The target is AUH10_10705, a UPF0102 family protein from Pseudomonadota. The site covers one face of a helix, the loop that follows it and nearby strands, and the binder is a nanobody (VHH).

Target sequence: MTPPLGTPHESGRRAEELAADFLRSQGFEILERNYRRRLGELDIIAERAGVLVIAEVRTRSSTAFGGAAASVDRRKQQRITRAAAALLQQRADLSRLPVRFDVIVVWDAVGAAPRIEWLQHAFEAC

Starting nanobody: DVQLVESGGGLVQPGGSLRLSCAASGFISSDSYEGWFRQAPGKEREFIGTINLSRGYIWYAVSEKGRFTISRDNSKNTLYLQMNSLRPEDTAVYYCARINTSAAYGIRRYWGQGTLVTVSS

All structures and effects on binding described here are computed predictions, not laboratory measurements. Residues are numbered sequentially along each chain, without an antibody numbering scheme.

At the start, binder Y33, T50, W59 and I99 lie against the target helix around D21 and S25, while binder Y60 and V62 make backbone hydrogen bonds along target P114 to I116. Each trial puts one mutation into the template, meaning the best design so far.

## Trial 1: position 33

Changing Y to N at position 33, in CDR1, lowers predicted affinity. The tyrosine hydrogen bonds to target D21 and rests against D21, R24 and S25. The asparagine variant cannot be placed reliably, so lost helix coverage is only a likely explanation.

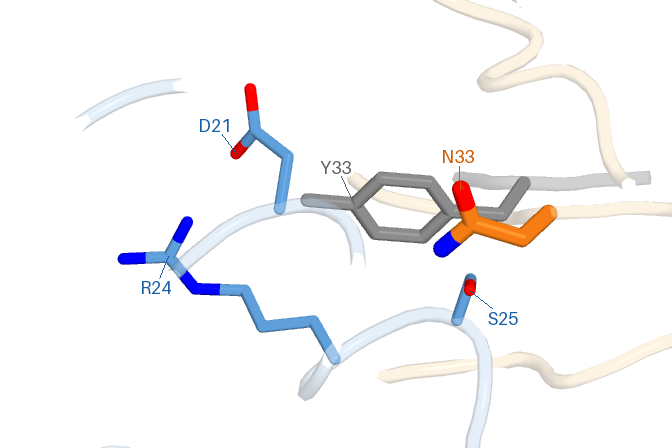
Y to N at position 33, with the old side chain in gray, the new one in orange and target D21, R24 and S25 in blue. The close-ups each come from a single predicted structure, whose polar contacts are dashed; the text goes by what most predictions agree on, which may be fewer bonds.

## Trial 2: position 33

Y to V at position 33 also scores below the template. There is no dependable model of this complex, but valine is probably too short to replace the ring against the helix, despite being hydrophobic. Y33 stays.

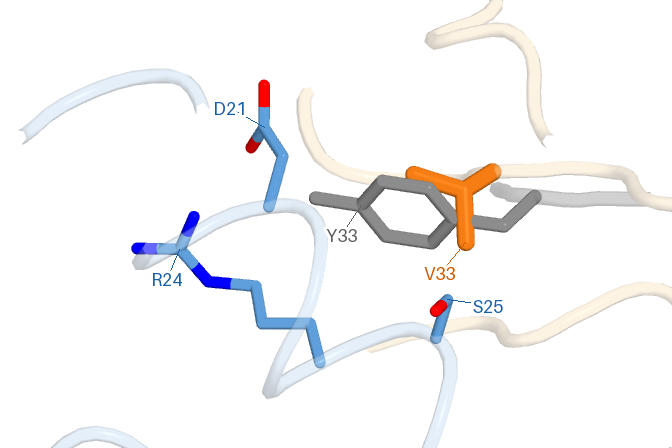
Y to V at position 33, beside target D21, R24 and S25.

## Trial 3: position 50

In CDR2, T to N at position 50 underperforms in silico. Threonine sits against target S25, and with asparagine the binding geometry becomes uncertain. A longer, more polar side chain may fit this spot poorly, and T50 is kept.

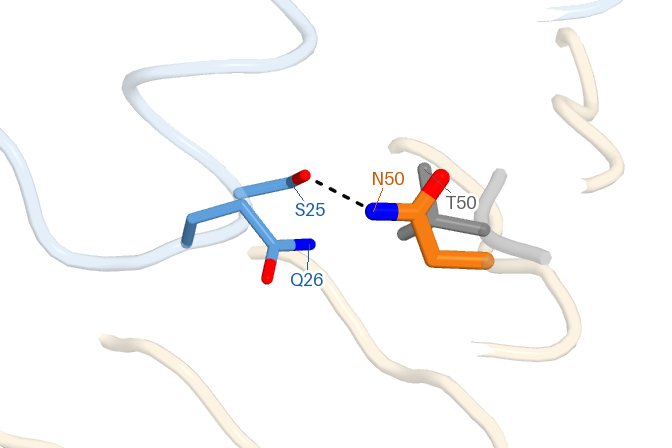
T to N at position 50, with target S25 and Q26.

## Trial 4: position 52

With N to Y at position 52, in CDR2, predicted affinity is lower. The asparagine only grazes target D21, and the tyrosine variant has no trustworthy placement. There may be too little room for a ring. The template is unchanged.

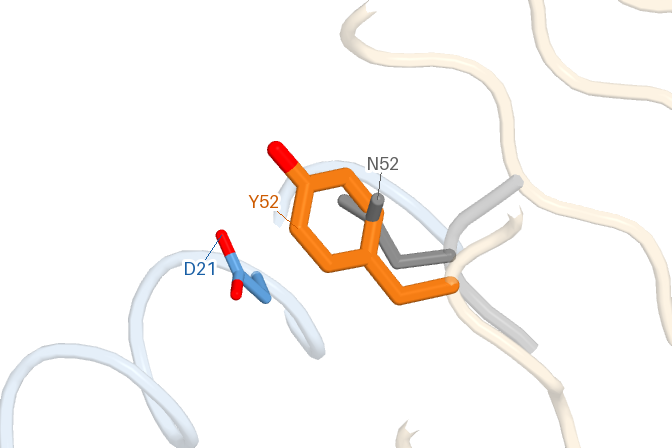
N to Y at position 52, near target D21.

## Trial 5: position 31

D to E at position 31, in CDR1, scores above the template and is carried forward. Neither acid holds a steady contact with the target in this comparison. Elsewhere, binder N52 gains a hydrogen bond to target D21, while binder W59 loses contact with target F22. The benefit seems indirect, perhaps through a shift in the loops.

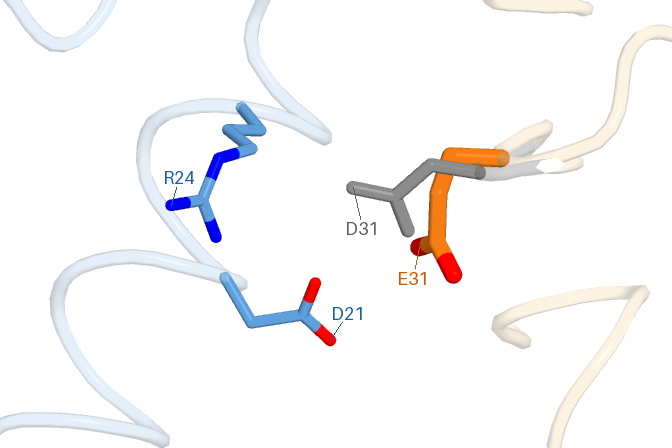
D to E at position 31, shown with target D21 and R24.

## Trial 6: position 103

A to P at position 103, in CDR3, scores about level with the template and is not adopted. Neither residue touches the target consistently, so proline's more restricted backbone appears tolerated without adding anything.

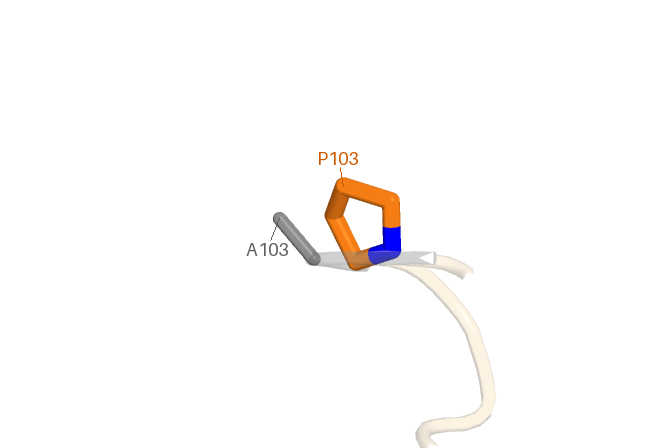
A to P at position 103, with no target residue close enough to draw.

## Trial 7: position 99

I to T at position 99, in CDR3, outperforms the template in silico by a wide margin. Isoleucine simply leans on target S25, whereas threonine keeps that contact and adds a hydrogen bond to the S25 backbone. Backbone groups near the end of a helix often lack partners, which could explain why a small hydroxyl side chain suits the spot.

The gain may also reflect changes elsewhere. Binder Y57 now touches target L18 and hydrogen bonds to D21, and binder W59 recovers target F22, although binder V62 loses contact with target R115. T99 joins E31 in the template.

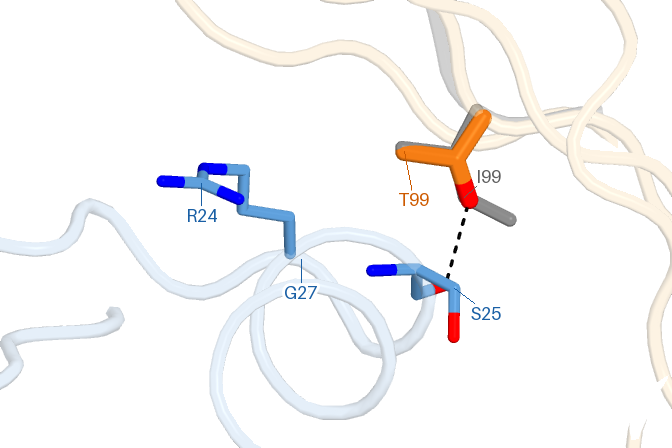
I to T at position 99, alongside target R24, S25 and G27.

## Trial 8: position 59

Predicted affinity is lower after W to Y at position 59, in CDR2. Tryptophan bridges the target helix (L18, D21, F22, S25) and target P114 and I116. Tyrosine keeps much of this and hydrogen bonds to D21, but no longer lies against D21 or S25. Binder Y57 also loses target L18, and binder Y60 loses its backbone bond to target P114. The larger ring probably seats this whole region better, so W59 stays.

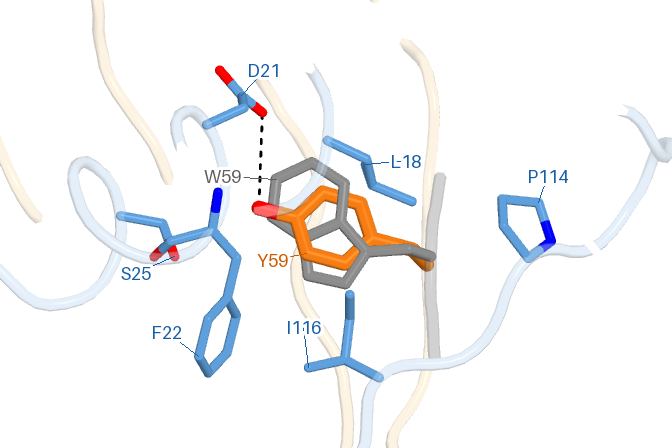
W to Y at position 59, among target L18, D21, F22, S25, P114 and I116.

## Trial 9: position 33

Y to Q at position 33 scores far below the template and is dropped. No reliable complex emerges to compare with the tyrosine's contacts at target D21, R24 and S25. Glutamine can form hydrogen bonds, but its flexible chain is presumably a poor substitute for a flat ring.

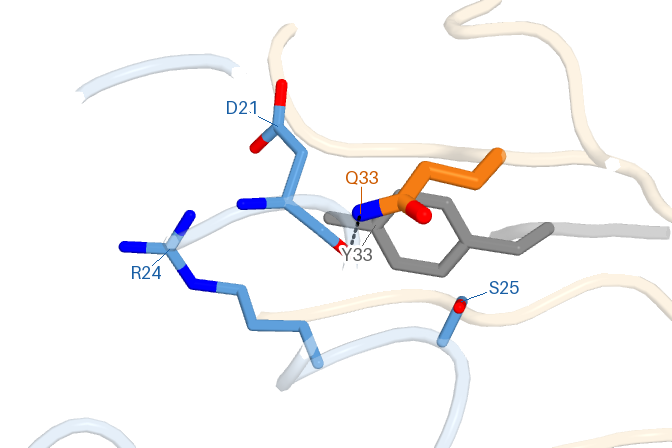
Y to Q at position 33, with target D21, R24 and S25.

## Trial 10: position 33

Y to F at position 33 leaves predicted affinity about the same. Phenylalanine gives up the hydrogen bond to target D21 but still covers D21, R24 and S25. Alongside the N, V and Q results, this suggests that the ring matters and the hydroxyl is dispensable. The template keeps Y33.

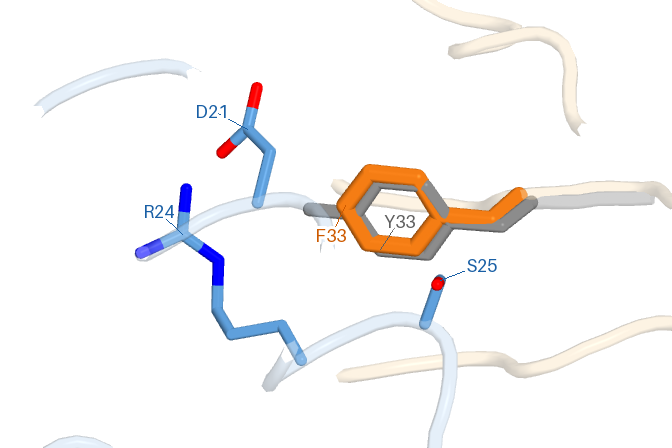
Y to F at position 33, next to target D21, R24 and S25.

## Trial 11: position 107

In CDR3, I to V at position 107 roughly matches the template in silico. Both side chains rest on target G27 and E29, so the extra carbon of isoleucine seems to contribute little. With no gain, I107 remains.

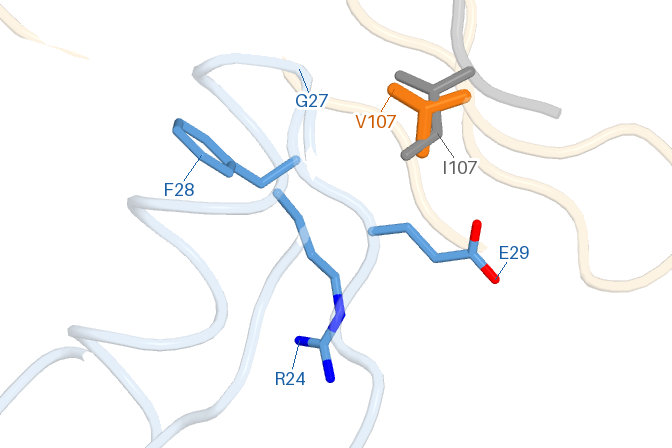
I to V at position 107, shown with target R24, G27, F28 and E29.

## Trial 12: position 99

For T to N at position 99, predicted affinity is much lower. Threonine both touches target S25 and bonds to its backbone, while the asparagine variant cannot be positioned with confidence. Polarity alone is apparently insufficient, and threonine's shape and short reach probably matter. T99 is retained.

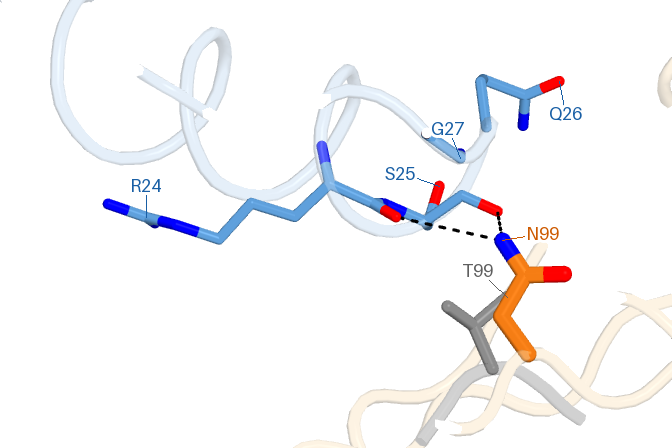
T to N at position 99, beside target R24, S25, Q26 and G27.

## Trial 13: position 57

Y to V at position 57, in CDR2, underperforms in silico. Tyrosine lies against target L18 and hydrogen bonds to D21, whereas valine merely brushes L18. Binder W59 also loses contact with target S25. Valine's shorter reach and missing hydroxyl could both contribute, and Y57 stays.

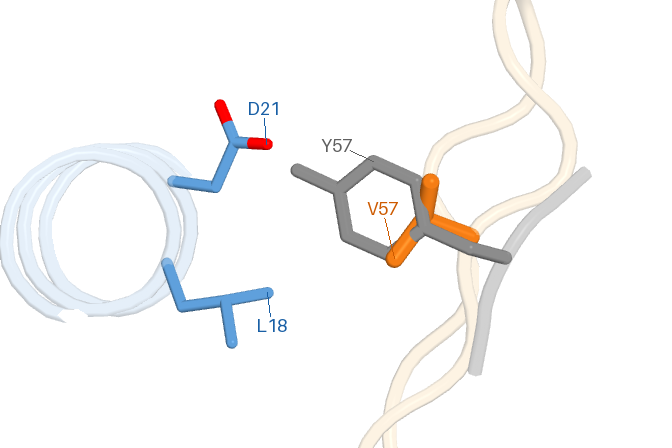
Y to V at position 57, with target L18 and D21.

## Trial 14: position 52

N to G at position 52 scores far below the template and is discarded. It removes the side chain that hydrogen bonds to target D21, and the resulting complex is too uncertain to interpret. Glycine may also loosen CDR2. Since tyrosine scores lower too, this position seems to favor a modest polar side chain.

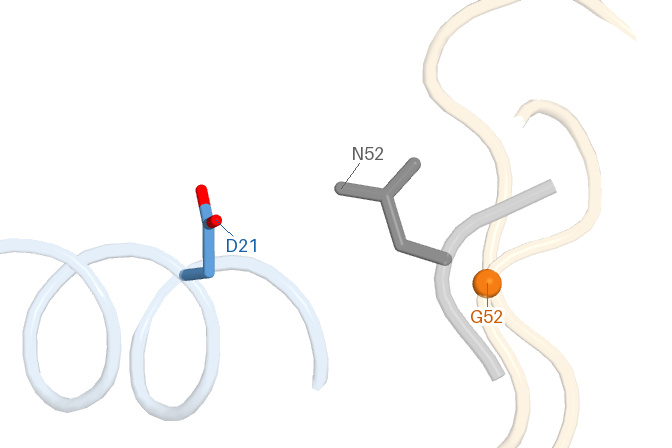
N to G at position 52, near target D21.

## Trial 15: position 31

With E to Y at position 31, predicted affinity is lower, so E31 stays. In the current template, the glutamate sits near the similarly charged target D21, while tyrosine makes no lasting contact. Removing that repulsion might be expected to help, so the contacts do not explain this result.

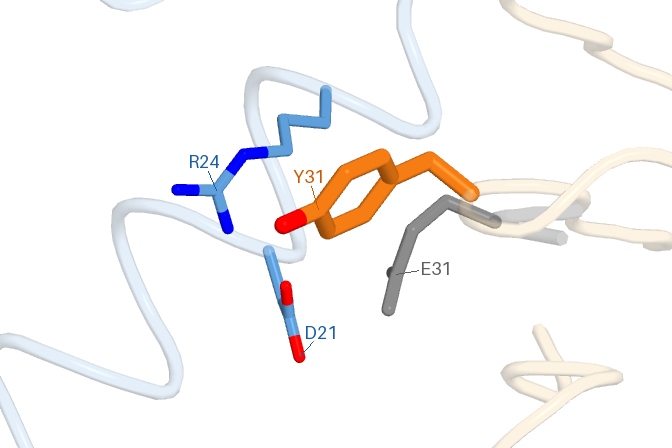
E to Y at position 31, shown with target D21 and R24.

## The resulting design

The best design comes from trial 7 and scores far above the start. It carries D to E at position 31 and I to T at position 99, and its interface is modelled with confidence.

Final nanobody: DVQLVESGGGLVQPGGSLRLSCAASGFISSESYEGWFRQAPGKEREFIGTINLSRGYIWYAVSEKGRFTISRDNSKNTLYLQMNSLRPEDTAVYYCARTNTSAAYGIRRYWGQGTLVTVSS

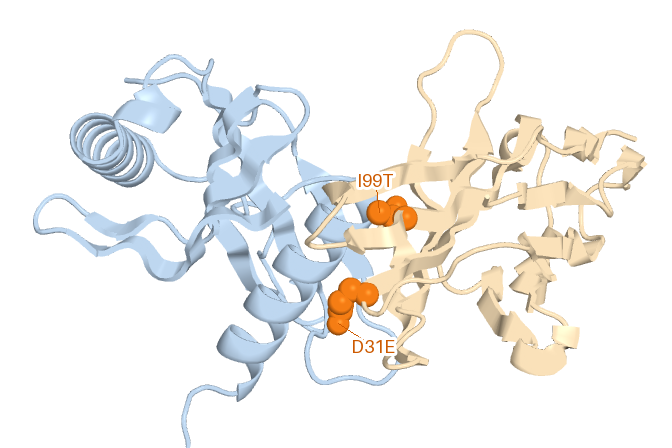
The whole final complex, with the target in pale blue, the binder in pale orange and the changed side chains, E31 and T99, as orange spheres.

## What this target wants from a binder

The predictions favor aromatic side chains across the target helix. Binder position 33 takes tyrosine or phenylalanine over target D21, R24 and S25, binder Y57 reaches target L18, and binder W59 spans from the helix to target P114 and I116. They also favor compact hydrogen-bonding residues: threonine at position 99 for the backbone of target S25, and asparagine at position 52 for target D21.

Glutamate scores best of the residues tried at position 31, for reasons the contacts leave unclear, while valine at 107 and proline at 103 are tolerated. Binder Y60 and V62 pair with the target backbone at P114 and I116, and binder E64 forms a salt bridge with target R115, but no trial tests these framework positions.

The changes to avoid, by these predictions, are removing the ring at 33 or 57, shrinking it at 59, putting glycine or tyrosine at 52, and replacing threonine with asparagine at 50 or 99.